# Side-chain swaps in a minibinder against nucleoid-associated protein DLM70_04055

The binder covers a largely helical surface of DLM70_04055, a nucleoid-associated protein from Chloroflexota, where methionines, leucines and other nonpolar residues lie among glutamines. The target sequence shown may be one domain of the protein. The binder has 74 residues and meets this surface mainly through its second and third helices. All structures and changes in binding described here are predicted, and none is measured.

Target sequence: MGAGWAEVRGVLNPKMLKQIEQMQADMMKAQEELGAVTVEGSAGGGAVVVVMNGHQQVQSVTIEPEFVDPEDVETLQDAIVAALTNAQDKAQELAQQRMGAATGGLSGLNLPGLP

Starting binder: PLKELEKELEKLKKTPETPEELQKAMQKLIDVFIEEMVKEGDLSDEEQDENFKYLVESLKELVPEYAEKQKENN

This is the structural model for those sequences.
Amino acid sequence: MGAGWAEVRGVLNPKMLKQIEQMQADMMKAQEELGAVTVEGSAGGGAVVVVMNGHQQVQSVTIEPEFVDPEDVETLQDAIVAALTNAQDKAQELAQQRMGAATGGLSGLNLPGLP
Amino acid sequence: PLKELEKELEKLKKTPETPEELQKAMQKLIDVFIEEMVKEGDLSDEEQDENFKYLVESLKELVPEYAEKQKENN
């Protein structure tokens, strides 16, 4: 942003530029907050639970000991993949909700045509 | 009008896989918008506001969960 600021301010609507700056600040704040919120993915009827934050970083994995069968490792592997996938889907949905809010709800103004 | 913004939006519509990729795509779209508005240079406040409305709609298209996902999920 640095070298062009004087030119931009001299040509463009100051109100619109303020709205853009607020939107960028809201997006940065949402991005930072995603690291602090978590979602859970599960599989195997709740026997495997994966916790992720909004950046899809795994925080923990919990496995019920009764679910573990040394003679059937594939069932555990499948459950872990399913729980990870479930957690990732929820984390992506959370991130999209927070970033979407920054464009439409957190900027402080609703635009014409978008009541 | 806003030809470069439309071109960039089409390139960025690939669903971003991470929050970082989404933020970068949204920022890129904003940067292109600003550059194009400066090149036009002669727009009234009303024309600039209409173009800003288009920017906001374009940003929402990068976030399919916001509006368009409802139609796909049935």

Each candidate carries one or more swaps in the binder and is compared with the current lead, which at first is the starting design.

## F33→N/L59→I

F33→N/L59→I scores far below the starting design. Binder F33 originally rests on target M16 and I20, and binder L59 on target M23 and T103. The candidate has no reliable placement on the target. Replacing an aromatic ring with a small polar amide plausibly weakens a nonpolar patch, but the branching of isoleucine may also matter.

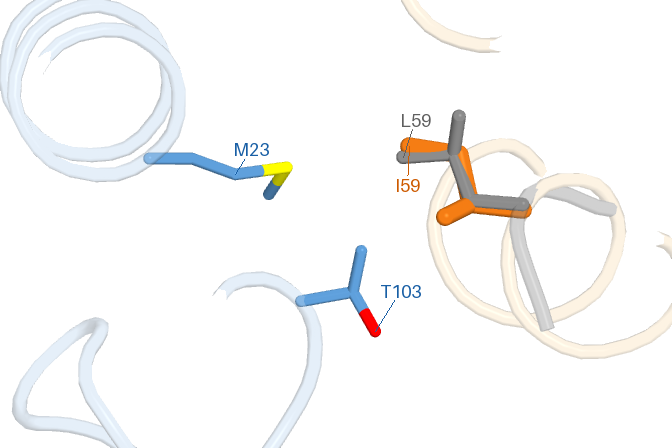
L59→I near target M23 and T103, with the variant laid onto the earlier pose; in the close-ups the old side chain is gray, the new one orange and target residues blue. Only one of the repeated predictions is pictured each time, with dashes for its possible hydrogen bonds; some don't hold up in repeat predictions, and the text doesn't count them.

## F52→Y

The calculation strongly disfavors F52→Y. In helix 3, binder F52 lies against target M16, Q19, I20 and L111, and with tyrosine no dependable complex emerges. The only addition is a hydroxyl, which may be hard to accommodate in these mostly nonpolar surroundings.

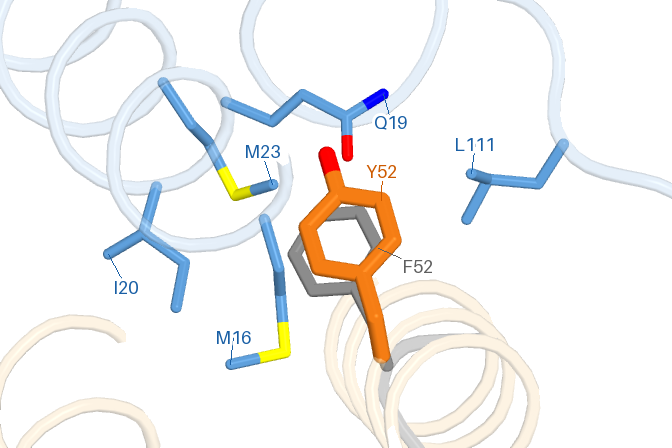
F52→Y, laid onto the earlier pose, with target M16, Q19, I20, M23 and L111.

## M26→I/I34→V/D45→H

M26→I/I34→V/D45→H scores below the current lead. The binder also sits differently. Its residue 26 moves from target M27, M99 and T103 to L111, and its residue 34 from target V8 to M99. Binder D45 only grazes target N13, whereas H45 meets target M28. These new partners reflect a shift of the whole binder, so they say little about any single swap.

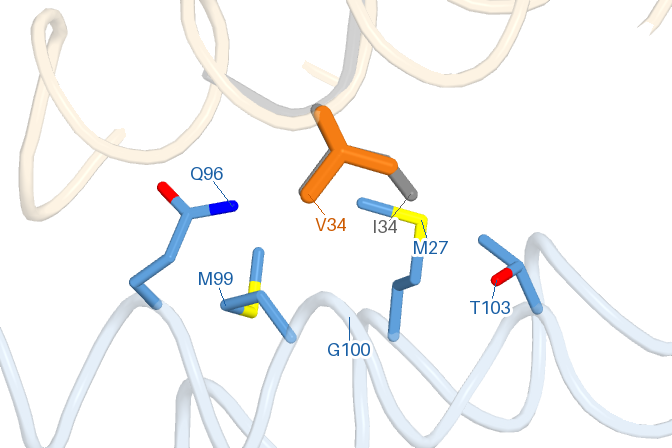
I34→V, with the old binder laid onto the new pose, beside target M27, Q96, M99, G100 and T103.

## I30→T/V56→I/Y66→W

I30→T/V56→I/Y66→W scores above the starting design and becomes the current lead. Binder T30 keeps the contact with target Q24, a polar neighbor that may suit threonine. Binder V56 hardly reaches the target, while the longer I56 meets target L106. The aromatic ring at binder position 66 moves from target G100 to A95 and Q96.

Elsewhere, binder E20 gains target Q31, and binder Q23 gains target M27 and M28. Binder E17 loses its backbone hydrogen bond to target Q56, and binder M26 loses target M99. Fuller packing along helix 3 is a reasonable explanation, though no swap can be credited alone.

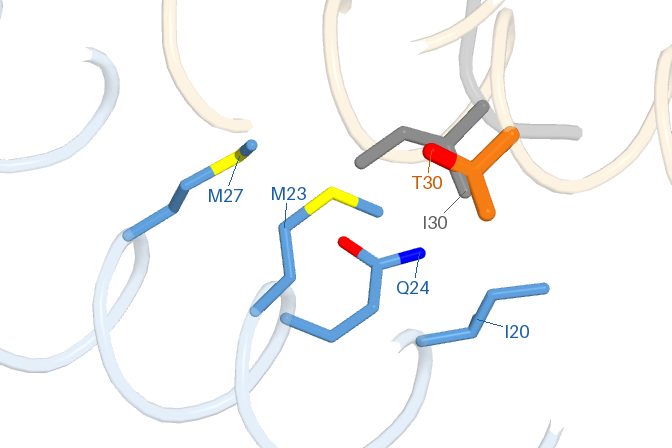
I30→T with target I20, M23, Q24 and M27.

## I56→V/L59→F

I56→V/L59→F is disfavored relative to the new lead. Binder position 56 still touches target L106, and position 59 still touches target M23. Farther along helix 3, however, binder V63 loses target M99 and G100. The bulkier ring may hold the helix away from the surface, although the return to valine could contribute.

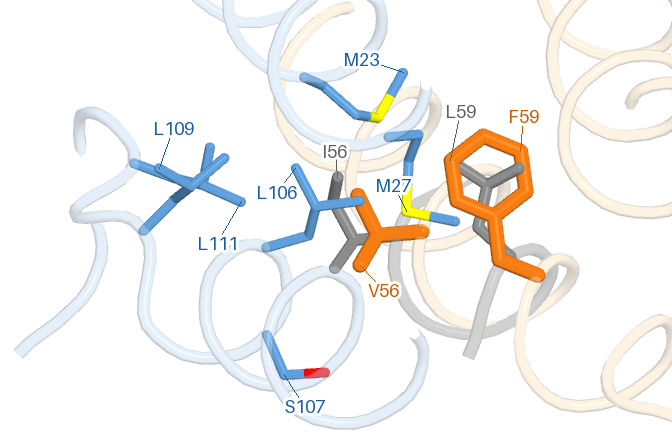
I56→V/L59→F with target M23, M27, L106, S107, L109 and L111.

## F52→Y on the T30/I56/W66 background

Here F52→Y scores below the current lead. Tyrosine keeps target M16, Q19 and I20 but gives up L111. In helix 2, binder E20, Q23 and M26 lose target Q31, M28 and T103, respectively. The hydroxyl may be poorly suited to the space next to target L111, with small adjustments spreading across the interface.

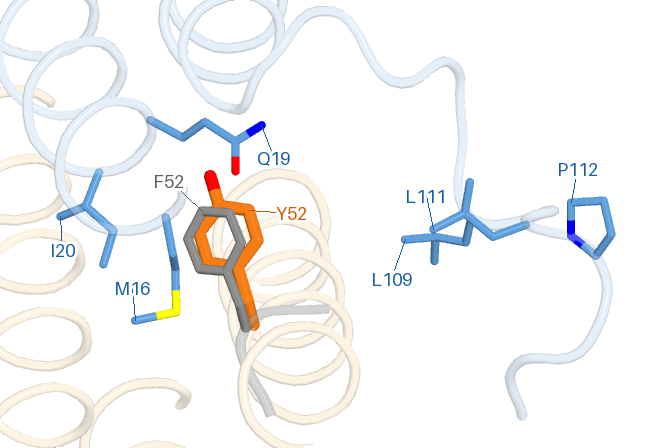
F52→Y with target M16, Q19, I20, L109, L111 and P112.

## E35→N/L59→F

E35→N/L59→F falls far below the current lead. Binder E35 touches target G2, whereas the shorter asparagine has no lasting partner. Binder F59 keeps target M23 and adds L106, and the start of helix 2 gains target M27 and M99. Against this, binder Q23, M26 and I34 lose target Q31, T103 and I20, respectively. The contacts alone do not explain so large a drop.

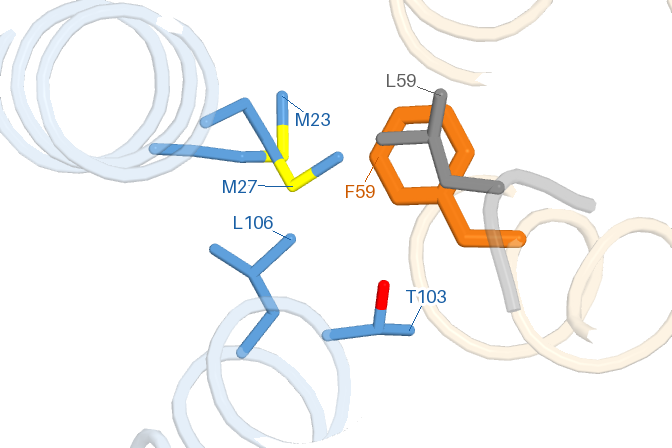
L59→F with target M23, M27, T103 and L106.

## E50→S/F52→E/L59→F

The calculation strongly disfavors E50→S/F52→E/L59→F. It finds no trustworthy arrangement for the complex. In the lead, binder E50 has no stable target partner, while binder F52 and L59 cover the patch around target M16, I20 and M23. Burying a glutamate there is probably costly, but F59 has also appeared in lower-scoring candidates.

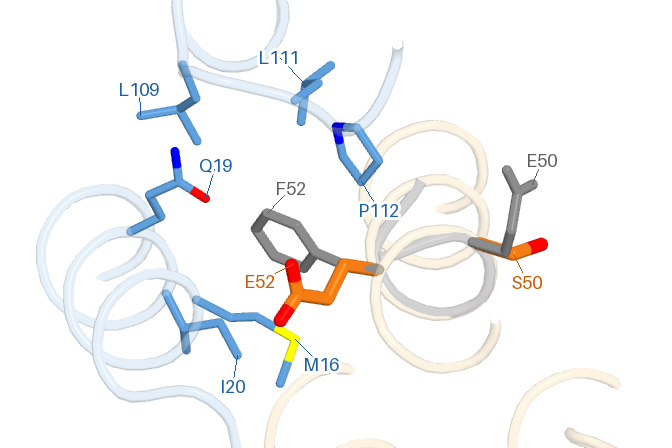
F52→E and E50→S, laid onto the earlier pose, with target M16, Q19, I20, L109, L111 and P112.

## E20→D/E35→K

E20→D/E35→K scores below the current lead. Binder D20 forms a hydrogen bond to target Q31, where glutamate simply packs. Binder K35 loses the contact with target G2, and nearby binder V38 loses target A3. The new bond may not offset looser contact with the target's N-terminus.

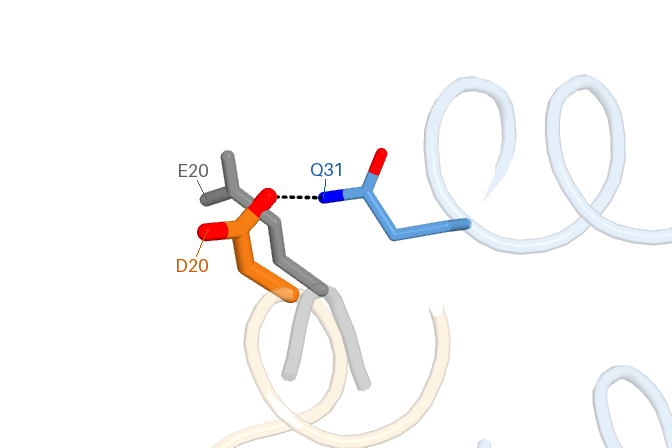
E20→D with target Q31.

## P19→E/E50→Y/F52→M

P19→E/E50→Y/F52→M is heavily disfavored. Its position on the target is uncertain, so new contacts cannot be assigned. In the lead, binder P19 sits against target L34 and H55, and binder E50 has no regular partner. Putting a charge beside the target leucine could be harmful, as could replacing the flat ring of binder F52 with a flexible chain.

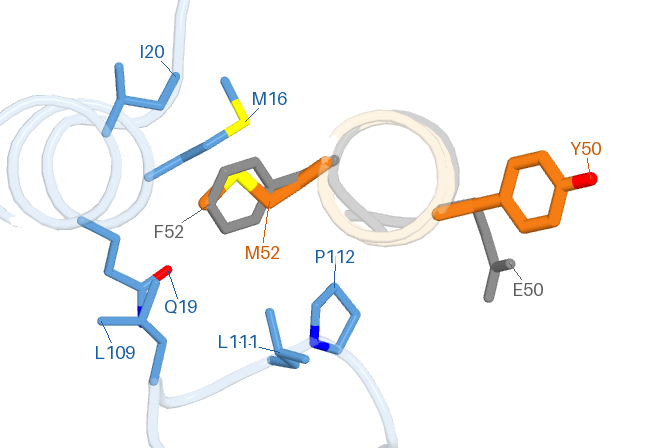
F52→M and E50→Y, laid onto the earlier pose, with target M16, Q19, I20, L109, L111 and P112.

## E20→Q

E20→Q scores about level with the current lead and is not kept. Both side chains lie against target Q31. They are nearly the same size, and the negative charge appears to matter little in this setting.

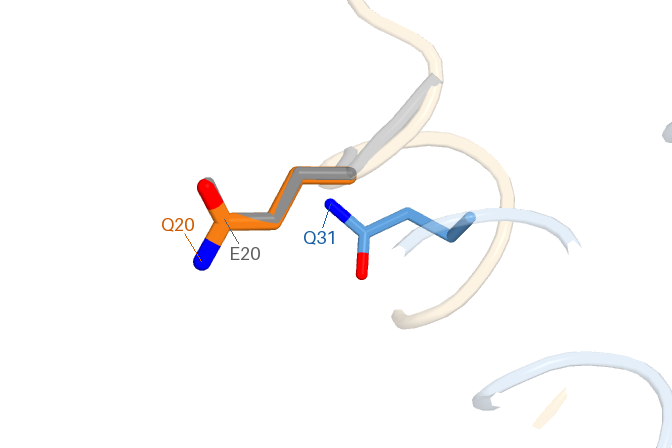
E20→Q with target Q31.

## I34→W/D49→F/F52→V

I34→W/D49→F/F52→V scores far below the current lead. No convincing complex is predicted. In the lead, binder I34 contacts target V8 and I20, binder D49 contacts target P112, and binder F52 covers the patch around target M16. Tryptophan may crowd its site while valine leaves a gap. All the new residues are nonpolar, which suggests that shape matters as well as hydrophobicity.

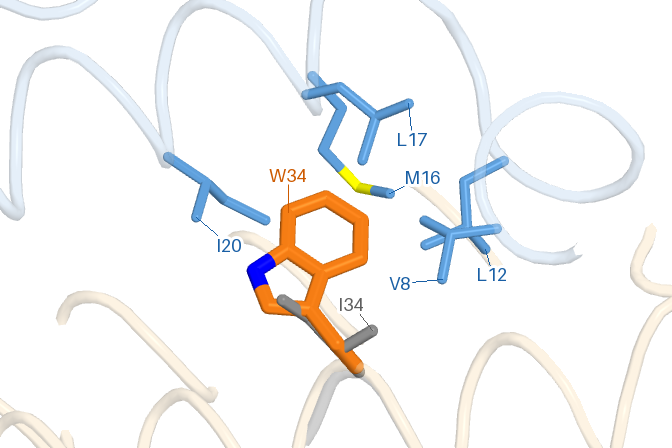
I34→W, laid onto the earlier pose, with target V8, L12, M16, L17 and I20.

## P19→V/E20→Q

The calculation favors P19→V/E20→Q, which becomes the current lead. Near the start of helix 2, binder V19 keeps target L34 and H55 and also reaches M99. Binder Q20 keeps target Q31 and now packs against and hydrogen-bonds to target H55. Because E20→Q alone makes little difference, the gain probably comes from valine or from the pair together. Valine may fill the nonpolar site better and position the glutamine for its bond.

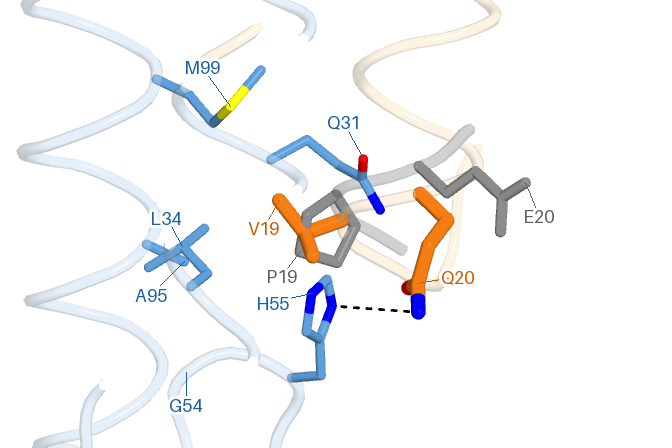
P19→V/E20→Q with target Q31, L34, G54, H55, A95 and M99.

## I56→W/A67→H

I56→W/A67→H scores far below the updated lead. In that lead, binder I56 rests on target M23, while binder A67 lies against target Q96 and makes a backbone hydrogen bond to target Q92. The candidate has no well-defined binding position. Both swaps add large rings where helix 3 approaches the target, so crowding at either site is plausible.

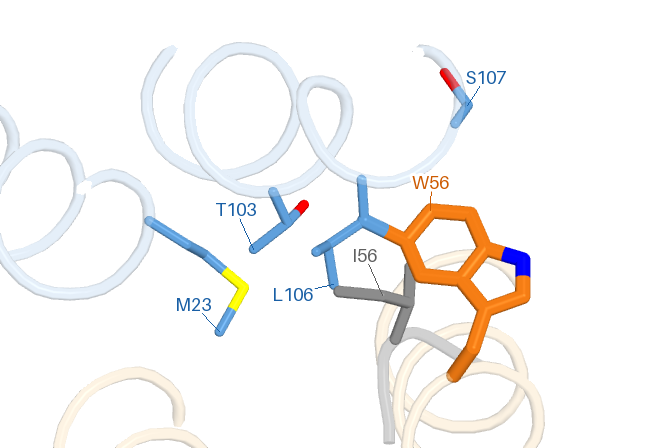
I56→W with target M23, T103, L106 and S107.

## L59→G

L59→G is strongly disfavored. Binder L59 spans target M23 and T103, and without its side chain the complex cannot be placed with confidence. This single swap shows that the position matters to the prediction. Glycine removes the packing and also tends to destabilize helices, and either effect could be responsible.

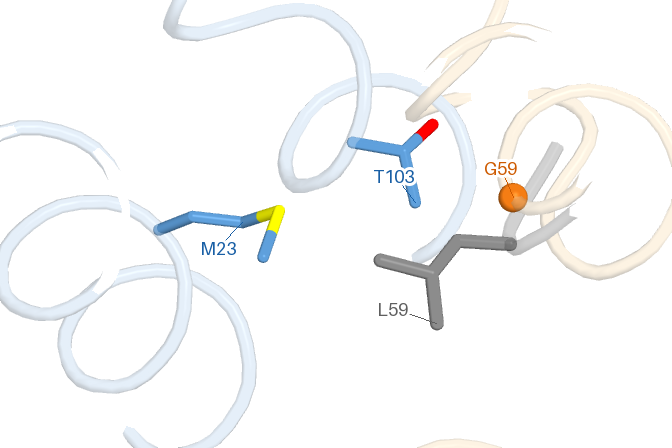
L59→G, laid onto the earlier pose, with target M23 and T103.

## D31→S/L59→M/K71→R

D31→S/L59→M/K71→R lands far below the current lead. Binder M59 retains target M23 and T103. Binder D31 only brushes target M1 and Q24, and binder K71 only brushes target Q92; neither replacement holds a contact. Binder I56 gains target S107, while binder Q20 and Q23 lose target Q31 and M28, respectively. These modest changes do not account for the size of the loss.

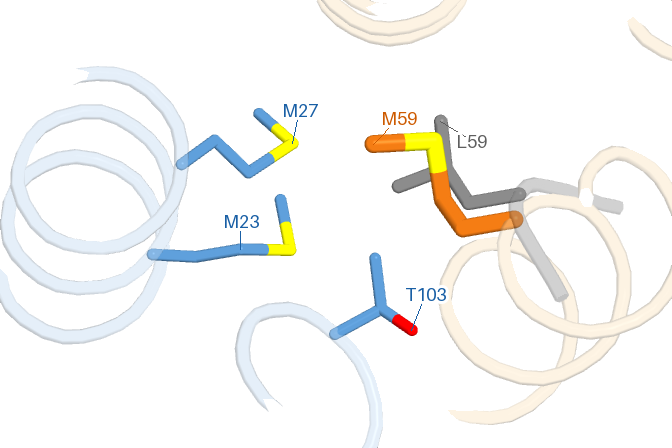
L59→M with target M23, M27 and T103.

## Q23→I/K60→R/Q70→L

The calculation strongly disfavors Q23→I/K60→R/Q70→L. Binder Q23 reaches target M27, M28, Q31 and M99, but isoleucine keeps only Q31 and M99. Binder position 60 trades target T103 for a hydrogen bond to target S107, and position 70 stays on target Q92.

Binder M26 and T30 gain target M99 and M23, while binder Q20, I56 and V63 lose target Q31, M23 and G100, respectively. The longer glutamine may span this site better than isoleucine, though the other swaps prevent a firm attribution.

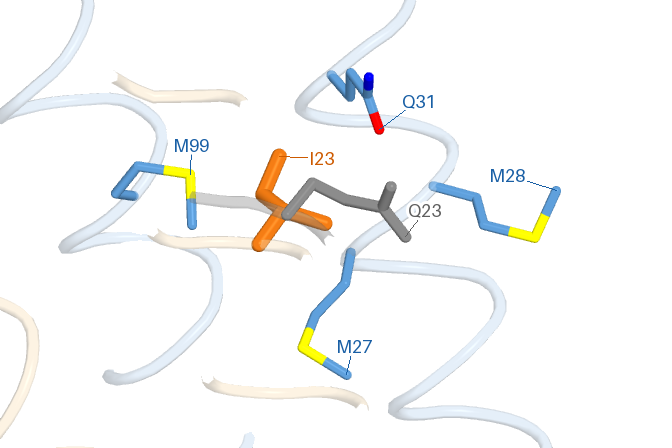
Q23→I with target M27, M28, Q31 and M99.

## P64→D

P64→D scores above the current lead and is carried forward. Binder P64 makes only slight contact with target Q96, whereas aspartate forms a hydrogen bond to it. Removing a proline from helix 3 also restores a backbone NH and may make the helix more regular. These effects apparently outweigh the contacts lost between binder Q23 and target M27 and between binder K60 and target T103.

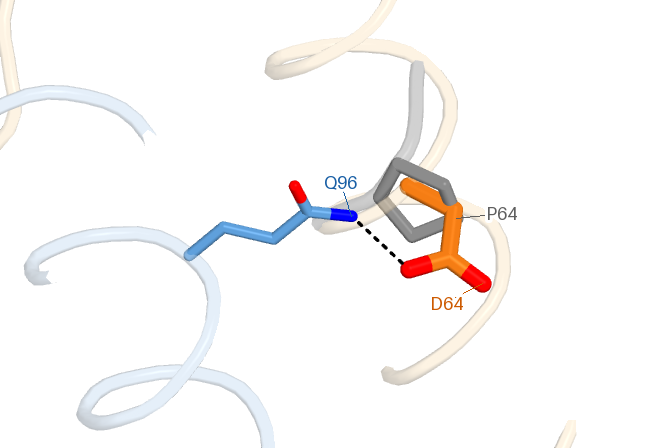
P64→D with target Q96.

## F52→Y on the V19/Q20/D64 background

This time F52→Y scores about the same as the current lead, which stays unchanged. Both rings contact target M16, Q19 and I20. Binder Q23 regains target M27, and binder Q48 loses target M16. In both earlier settings where tyrosine is disfavored, phenylalanine touches target L111, and here it does not. The cost of the hydroxyl may therefore depend on how closely that target loop encloses the ring.

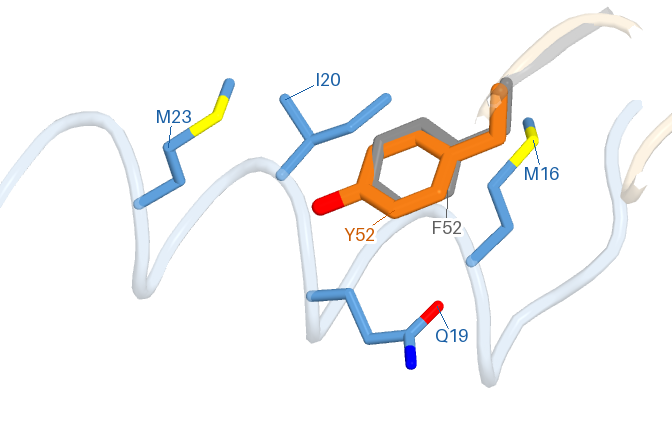
F52→Y with target M16, Q19, I20 and M23.

## The final design

The best design is the lead that P64→D produces. It carries P19→V/E20→Q/I30→T/V56→I/P64→D/Y66→W, scores far above the start and has a confidently predicted interface.

Final binder: PLKELEKELEKLKKTPETVQELQKAMQKLTDVFIEEMVKEGDLSDEEQDENFKYLIESLKELVDEWAEKQKENN

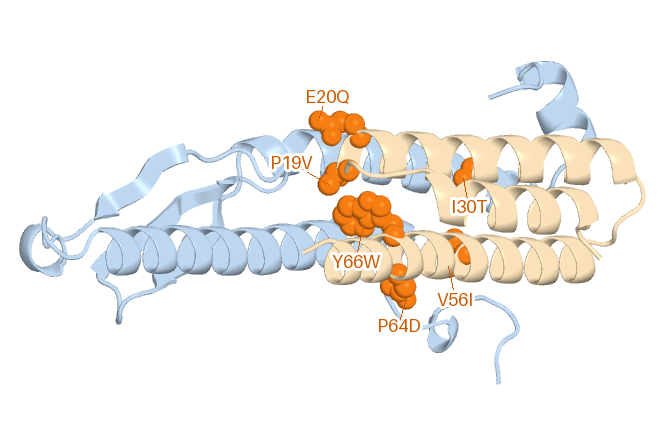
The final complex, with the target in pale blue, the binder in pale orange and side chains that differ from the start as orange spheres.

## What the predictions favor against this target

The predictions favor a closely fitted nonpolar core. Binder F33, I34, M37, V38 and F52 together cover target V8, L12, M16 and I20. Binder I56 and L59 meet target M23, with L59 also reaching target T103, and binder V63 covers target M99 and G100. Single swaps give the clearest support to a leucine at binder position 59 and a phenylalanine at 52, where tyrosine at best breaks even.

Toward the edges, the favored designs pair nonpolar packing with polar partners. Binder V19 fits against target L34 and M99, binder Q23 spans target M28, Q31 and M99, and binder W66 lies on target A95. Binder Q20 hydrogen-bonds to target H55, D64 to target Q96, and D45 and Q48 to target N13. Of these, only D64 is shown to help by a swap made alone.

The predictions argue against glycine at binder position 59. With less certainty, because the swaps come in groups, they also disfavor small or charged residues at binder positions 33 and 52, other substitutes for L59, large rings at 34, 56 and 67, and loss of E35. A new hydrogen bond or an extra nonpolar contact does not reliably improve predicted binding when packing elsewhere is lost.